Student: The target is a DUF3077 domain-containing protein from Pseudomonas.

Target sequence: MHPKNSNNQPTAQDSLTTEQGFCETPIDNKGEYMLQVVAGIGSRDAIQQARTLASGLGQICQHMHDSLNYGEMVYCDGMATLKFVADSVSALLWSVQRGLPSEIESSGGDQ

Starting binder: MREFMKRMARAAAELAKDDGNSEAKEILKDMYDIINDDDDDDDDFEAFIEFLEALEKLLDILLKERKR

A model of the two together, with the target as the first chain:
Amino acid sequence: MHPKNSNNQPTAQDSLTTEQGFCETPIDNKGEYMLQVVAGIGSRDAIQQARTLASGLGQICQHMHDSLNYGEMVYCDGMATLKFVADSVSALLWSVQRGLPSEIESSGGDQ
Amino acid sequence: MREFMKRMARAAAELAKDDGNSEAKEILKDMYDIINDDDDDDDDFEAFIEFLEALEKLLDILLKERKR
């Protein structure tokens, strides 16, 4: 009987990420994903990254909002970048959420 | 913009529902109030920025709360 969490992985008491796609194909627009959050990352790291990206996204959105007020044009690539960041935050959070109910059922996932 | 907020809020709400933290619940309510303020304004950028600030605070709480 091993001791409670040998402290080898401090995130062992947290759920793990699950595969969660994001970054949809831009031309076909069929809901296919080109990127994904990989499974098996500690949920604290995913939540921390989502927090960091949310903070940065807000600053970028504020900058773009100010640029529109000055009559400046917004690049199409700039809008696509905002979408990418927002999708990344959403994917990180959903990857963690989907892992919560399975913490007891499939702590390994493999046979 | 509003679709992003809905997706993020749903995930955050599920993550925050394990203990009923009262501060987290207030922040979630603020986040949903921002989403549901469909009152014909054109300040979606401002709403999104406010939402992201609330989300950041909620995620800070979740990071602190996930140690038992």

Tutor: All structures and binding effects here are predictions, not experimental results.

Student: What happens with histidine in place of the binder's Asp60 and valine in place of Arg68?

Tutor: Asp60 forms a salt bridge with target Arg51, while Arg68 grazes target Gln13. The mutant comes out about level in the prediction, so the starting binder remains the parent sequence. His60 hydrogen-bonds to Arg51, perhaps compensating for the bridge.

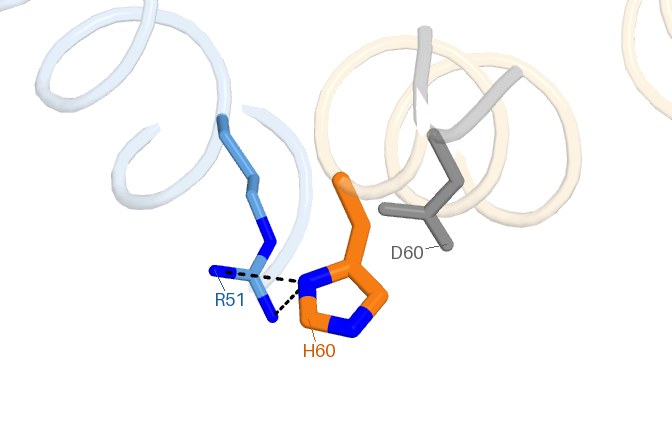
Histidine (new, orange) in place of Asp60 (old, gray), beside target Arg51 (blue). Each close-up shows one of several predicted models, with close polar atoms joined by dashes; the text counts only contacts that most of the models share.

Student: And lysine in place of both Arg7 and Glu23, with glutamine in place of Arg68?

Tutor: Arg7 pairs with target Asp87, while Glu23 has no steady partner. The prediction hardly moves, and nothing is kept. Lys7 loses the salt bridge but retains a backbone hydrogen bond with target Trp94, suggesting the bridge is dispensable.

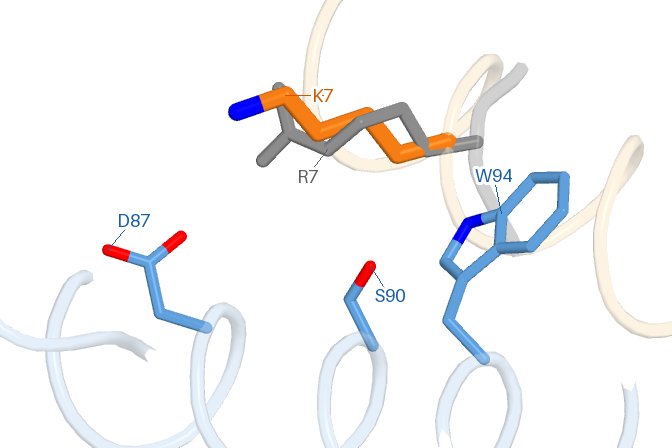
Lysine in place of Arg7, with target Asp87, Ser90 and Trp94.

Student: What about arginine in place of Ala11, methionine in place of Phe45 and serine in place of Arg66?

Tutor: On the target, Ala11 touches Leu93 and Trp94, Phe45 meets Cys61 and His65, and Arg66 hydrogen-bonds with Arg44. It is roughly a tie, so the parent sequence stays. Met45 keeps the same partners, and Arg11 hydrogen-bonds to target Ser90, possibly offsetting contacts lost along the binder's first helix.

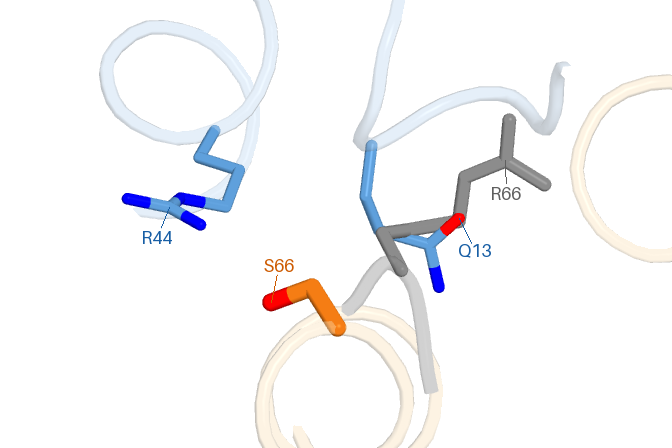
Serine in place of Arg66, with target Gln13 and Arg44 and the old binder overlaid on the new pose.

Student: Leucine in place of Glu46, and lysine in place of Ile49?

Tutor: Glu46 rests against target His65, and Ile49 against target Cys61 and Gln62. This mutant comes out ahead in the prediction and becomes the parent sequence. Leu46 keeps His65, Lys49 lies along target Gly58 and Gln62, and the binder's Phe45 reaches target Leu68. Packing here may improve, though neither change can be credited alone.

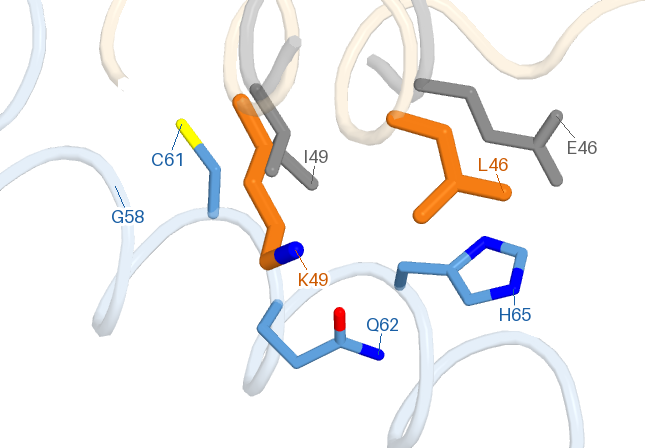
Lysine in place of Ile49 and leucine in place of Glu46, with target Gly58, Cys61, Gln62 and His65.

Student: How about glutamine in place of Lys49, asparagine in place of Glu56 and aspartate in place of Lys67?

Tutor: Besides Lys49's contacts, Glu56 touches target Ala54 and Ser55, and Lys67 brushes target Arg44. The prediction puts this one behind. Gln49 hydrogen-bonds to target Gln62 and Asp67 pairs with Arg44, but the binder's Leu46 leaves target His65. New polar bonds may not repay the cost of shedding water.

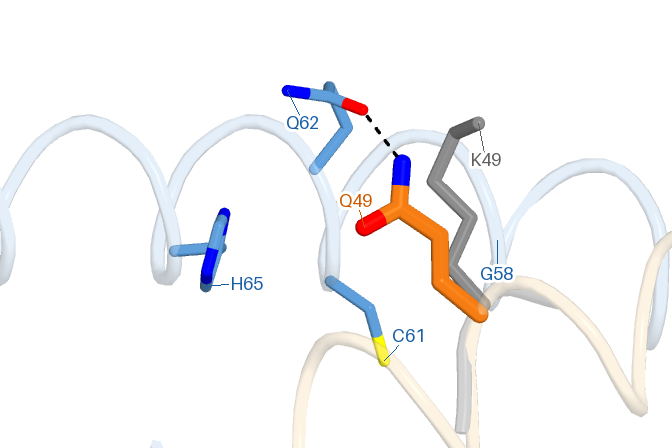
Glutamine in place of Lys49, with target Gly58, Cys61, Gln62 and His65.

Student: Tyrosine in place of Phe48, leucine in place of Glu56 and aspartate in place of Glu65?

Tutor: Phe48 sits against target Leu57, Cys61 and Ala86, Glu56 is as before, and Glu65 has no steady contact. The mutant falls behind. Leu56 adds target Arg51, but Tyr48 retains only Cys61, perhaps because its hydroxyl suits that nonpolar patch poorly.

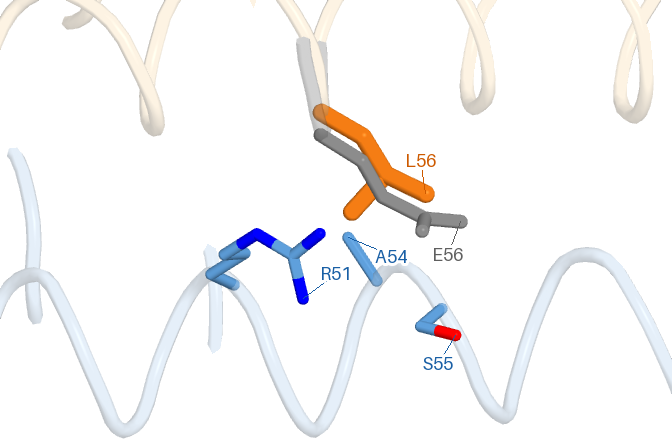
Leucine in place of Glu56, with target Arg51, Ala54 and Ser55.

Student: What of leucine in place of Met8, phenylalanine in place of Ala11 and aspartate in place of Lys67?

Tutor: Met8 touches target Ala86 and Val89, near Ala11's site on target Leu93 and Trp94. This comes out behind in the prediction. Leu8 meets only target Ser90, Phe11 only Trp94, and Asp67 nothing steadily. The bulky ring may keep the first helix from settling.

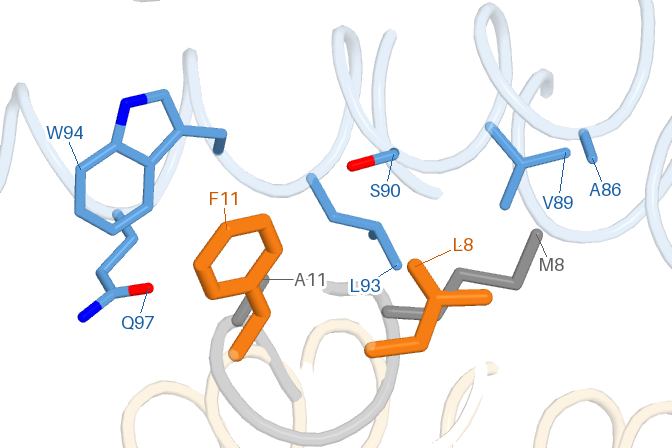
Leucine in place of Met8 and phenylalanine in place of Ala11, with target Ala86, Val89, Ser90, Leu93 and Trp94.

Student: Isoleucine in place of Ala16, proline in place of Asp42 and methionine in place of Arg66?

Tutor: Only Arg66 has steady target partners, Arg44 and Ile47. The prediction places the mutant ahead, and all three changes are kept. Met66 holds those partners and adds target Ser43. Removing a positive charge beside Arg44 may help, as might proline stiffening a binder loop.

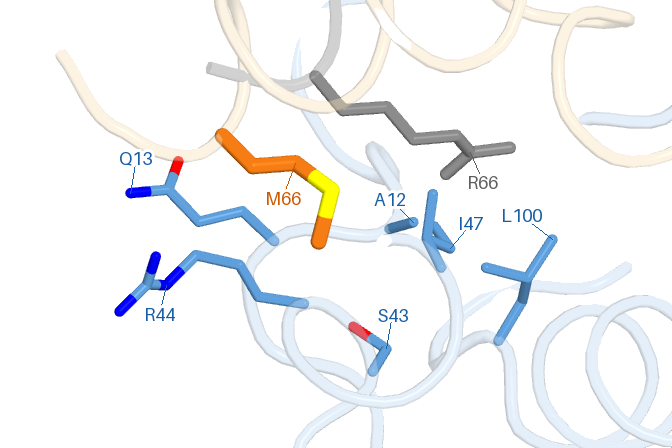
Methionine in place of Arg66, with target Ser43, Arg44 and Ile47.

Student: And phenylalanine in place of Arg10, valine in place of Phe45 and aspartate in place of Glu56?

Tutor: Arg10 leans on target Trp94, and Phe45 now spans target Cys61, Met64, His65, Leu68, Met79 and Leu82. This one ends up behind. Phe10 keeps Trp94 and Asp56 pairs with target Arg51, but Val45 reaches only Cys61 and Met64, probably leaving that hydrophobic patch underfilled.

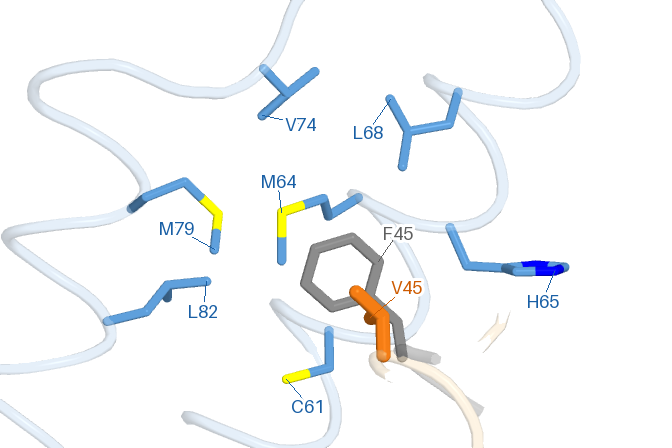
Valine in place of Phe45, with target Cys61, Met64, His65, Leu68, Met79 and Leu82.

Student: Isoleucine in place of Lys49, phenylalanine in place of Leu59 and glutamate in place of Asp60?

Tutor: Leu59 nestles among target Ile47, Ala50, Arg51 and Leu93, and Asp60 pairs with Arg51. The mutant comes out far behind in the prediction. Ile49 trades target Gly58 for Cys61, Glu60 loses the salt bridge, and the binder's Arg7 loses its bonds with target Asp87 and Trp94. Phe59 adds target Val89, but its bulk may shift the whole fit.

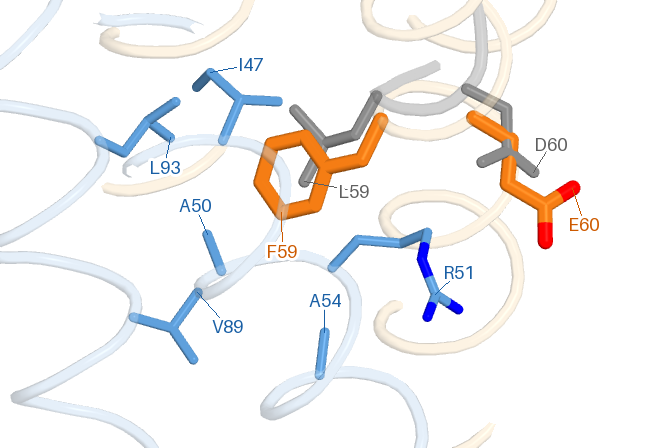
Phenylalanine in place of Leu59 and glutamate in place of Asp60, with target Ile47, Ala50, Arg51, Val89 and Leu93.

Student: What about lysine in place of Arg2, methionine in place of Phe4 and aspartate in place of Lys67?

Tutor: Arg2 has no steady partner, Phe4 touches target Lys83 and Ala86, and Lys67 skims target Arg44. This mutant moves ahead and is the new parent sequence. Met4 keeps the same partners, while the binder's Lys17 pairs with target Glu103 and Phe45 reaches target Val74. The cause is unclear, since contacts at the changed positions stay alike.

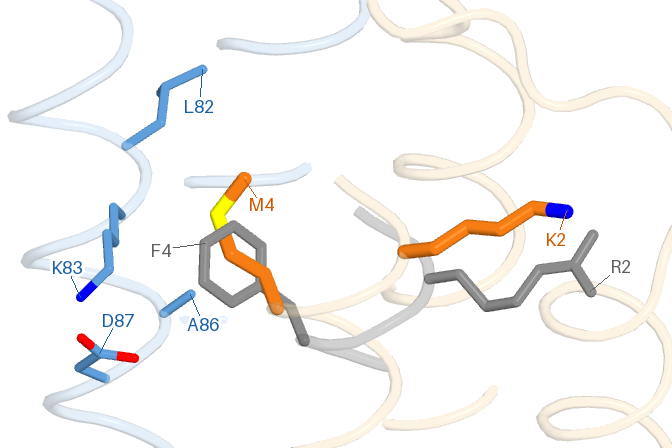
Methionine in place of Phe4 and lysine in place of Arg2, with target Leu82, Lys83, Ala86 and Asp87.

Student: Alanine in place of Asp38, proline in place of Asp44 and glutamine in place of Arg68?

Tutor: Of these binder loop residues, only Arg68 even brushes the target, at Gln13. The result is about even, and the parent sequence stands. None of the replacements makes steady contact. The bridge from Lys17 to target Glu103 disappears, so it probably matters little.

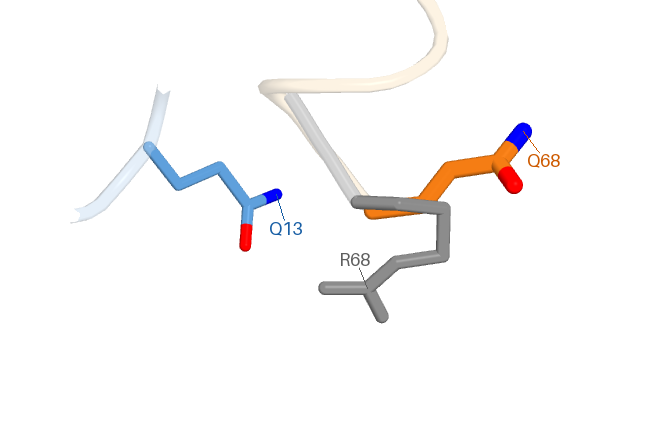
Glutamine in place of Arg68, with target Gln13.

Student: How about glutamine in place of Met4, valine in place of Arg7 and tyrosine in place of Lys17?

Tutor: Met4 touches target Lys83 and Ala86, Arg7 now sits near the like-charged Lys83, and Lys17 has its bridge. In the prediction, this lands behind. Val7 makes a backbone hydrogen bond with target Trp94, but Tyr17 has no steady partner and Gln4 keeps only Ala86. Position 4 may prefer a nonpolar side chain.

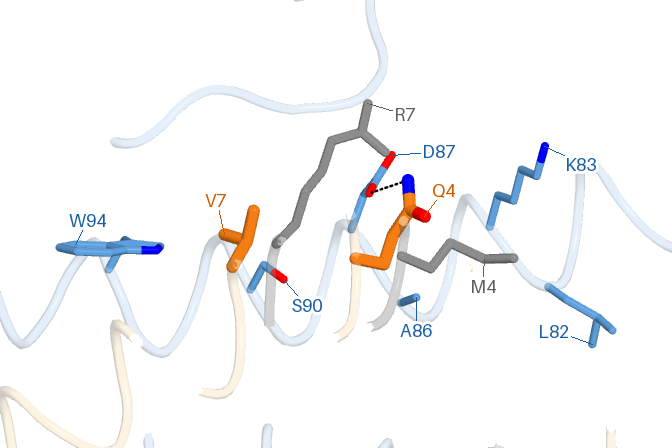
Glutamine in place of Met4 and valine in place of Arg7, with target Lys83, Ala86 and Trp94.

Student: Asparagine in place of both Arg10 and Lys49, with alanine in place of Leu15?

Tutor: Arg10 grazes target Trp94, Lys49 lines target Gly58 and Gln62, and Leu15 covers target Leu93, Val96 and Gln97. The mutant comes out behind. Ala15 scarcely reaches Leu93, and Asn49 only hydrogen-bonds to Gln62, so the shorter side chains probably bury too little surface.

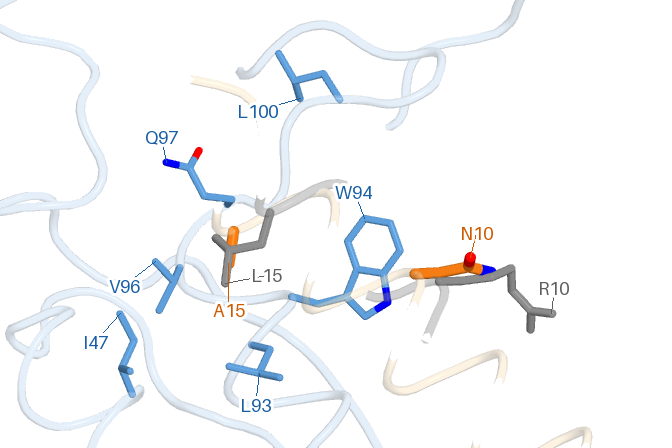
Alanine in place of Leu15 and asparagine in place of Arg10, with target Leu93, Trp94, Val96 and Gln97.

Student: And isoleucine in place of Leu15, with lysine in place of Arg68?

Tutor: Leu15 covers that same patch, and Arg68 is marginal. The prediction is essentially level, and neither change is kept. Ile15 preserves leucine's partners, suggesting that a similar hydrophobic side chain serves equally well.

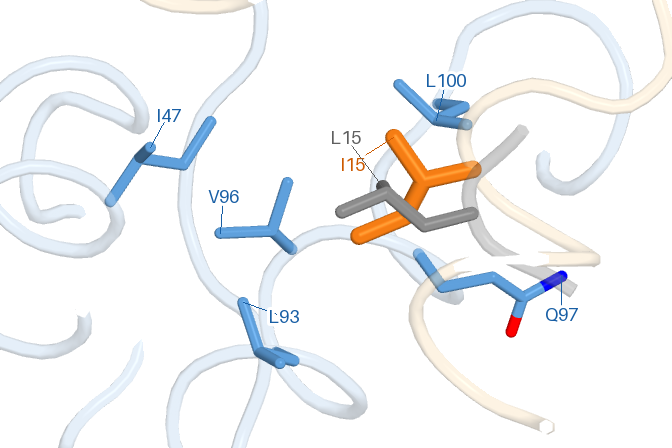
Isoleucine in place of Leu15, with target Leu93, Val96 and Gln97.

Student: Serine in place of Glu14, valine in place of Phe48 and tyrosine in place of Leu59?

Tutor: Glu14 touches target Trp94 and Gln97, Phe48 meets target Leu57 and Cys61, and Leu59 fills its site beside target Ile47. The prediction leaves this mutant far behind. Ser14 keeps its partners, but Val48 loses Leu57 and Tyr59 loses Ile47. Both mutants with a ring at 59 fare very poorly, suggesting limited room, though neither isolates that change.

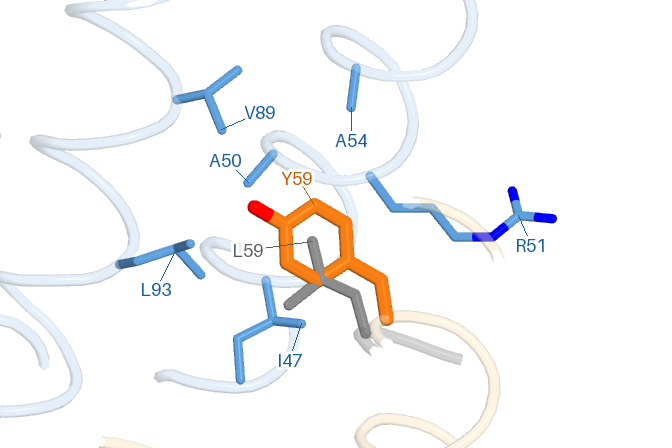
Tyrosine in place of Leu59, with target Ile47, Ala50, Arg51 and Leu93.

Student: What of leucine in place of Arg7 and phenylalanine in place of Ala11?

Tutor: Arg7 lies near target Lys83, and Ala11 against target Leu93 and Trp94. This pair comes out behind. Leu7 hardly reaches target Ser90, and Phe11 again loses Leu93. Since arginine was tolerated at 11, the trouble may be the ring's rigid shape more than size alone.

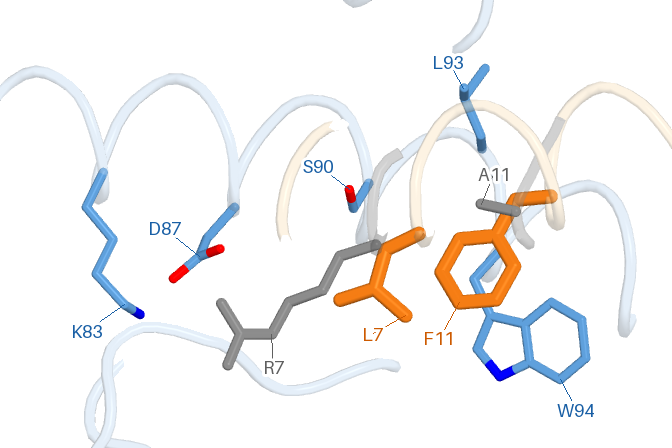
Phenylalanine in place of Ala11 and leucine in place of Arg7, with target Lys83, Ser90, Leu93 and Trp94.

Student: Valine in place of Ala11, glutamate in place of Leu15 and isoleucine in place of Leu55?

Tutor: All three touch target Leu93, Leu55 only faintly. The mutant drops behind in the prediction. Val11 keeps alanine's partners, while Ile55 and Glu15 lose Leu93. Glu15 hydrogen-bonds to the backbone of target Gln97, but a charge probably suits this hydrophobic patch poorly.

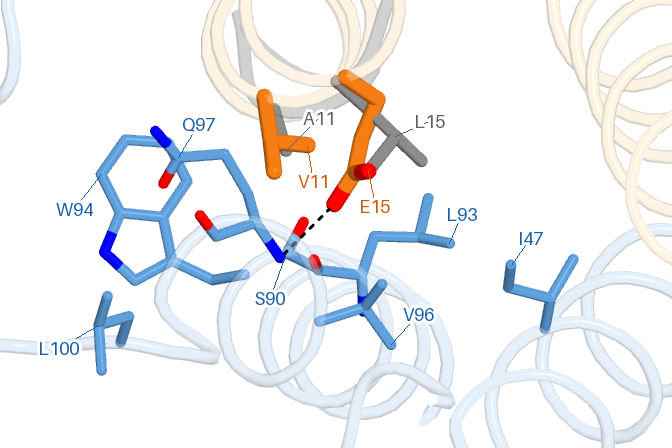
Glutamate in place of Leu15 and valine in place of Ala11, with target Leu93, Trp94, Val96 and Gln97.

Student: And valine in place of Glu14, with threonine in place of Lys49?

Tutor: Glu14 rests on target Trp94 and Gln97, and Lys49 on target Gly58 and Gln62. This comes out behind the parent sequence. Val14 retains its partners, but Thr49 makes only glancing contact. Lost reach may explain it, and both replacements branch near the backbone, which helices tend to disfavor.

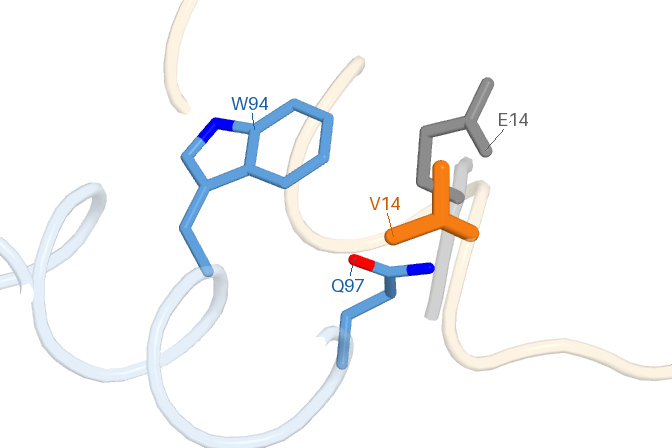
Valine in place of Glu14, with target Trp94 and Gln97.

Student: Which design is best overall?

Tutor: The one carrying Lys2, Met4, Ile16, Pro42, Leu46, Lys49, Met66 and Asp67. It comes out far ahead of the start in the prediction, with a confidently modelled interface.

Its sequence: MKEMMKRMARAAAELIKDDGNSEAKEILKDMYDIINDDDDDPDDFLAFKEFLEALEKLLDILLKEMDR

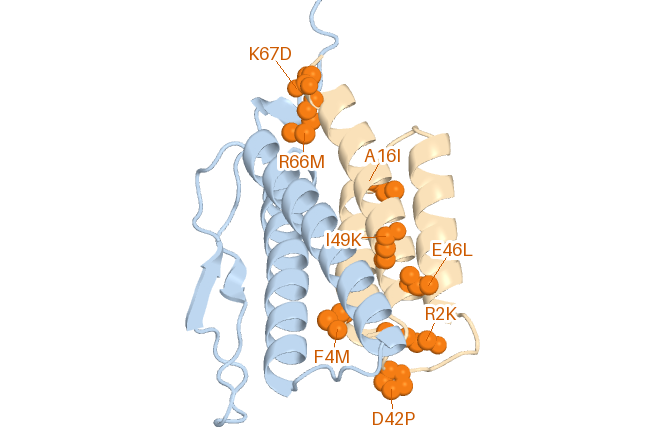
The final complex, with the target pale blue, the binder pale orange and side chains that differ from the start as orange spheres.

Student: So what does this target want from a binder?

Tutor: The predictions favor two helices with well-fitted hydrophobic faces, though changes came in groups, so each position's role is inferred. On the binder's third helix, they favor a large nonpolar side chain at 45, phenylalanine at 48 against target Leu57 and Cys61, and leucine at 59 beside target Ile47. The binder's Leu52, never varied, sits between them. Around these, they favor leucine at 46 with lysine at 49, a hydrogen-bonding or salt-bridging partner for target Arg51 at 60, and methionine at 66.

On the first helix, they favor methionines at 4 and 8, alanine at 11, and leucine or isoleucine at 15, covering the target from Lys83 to Gln97. They disfavor aromatic rings at 11 and 59, valine at 45 or 48, alanine or glutamate at 15, and shorter polar residues at 49. Extra polar bonds do not reliably make up for lost packing.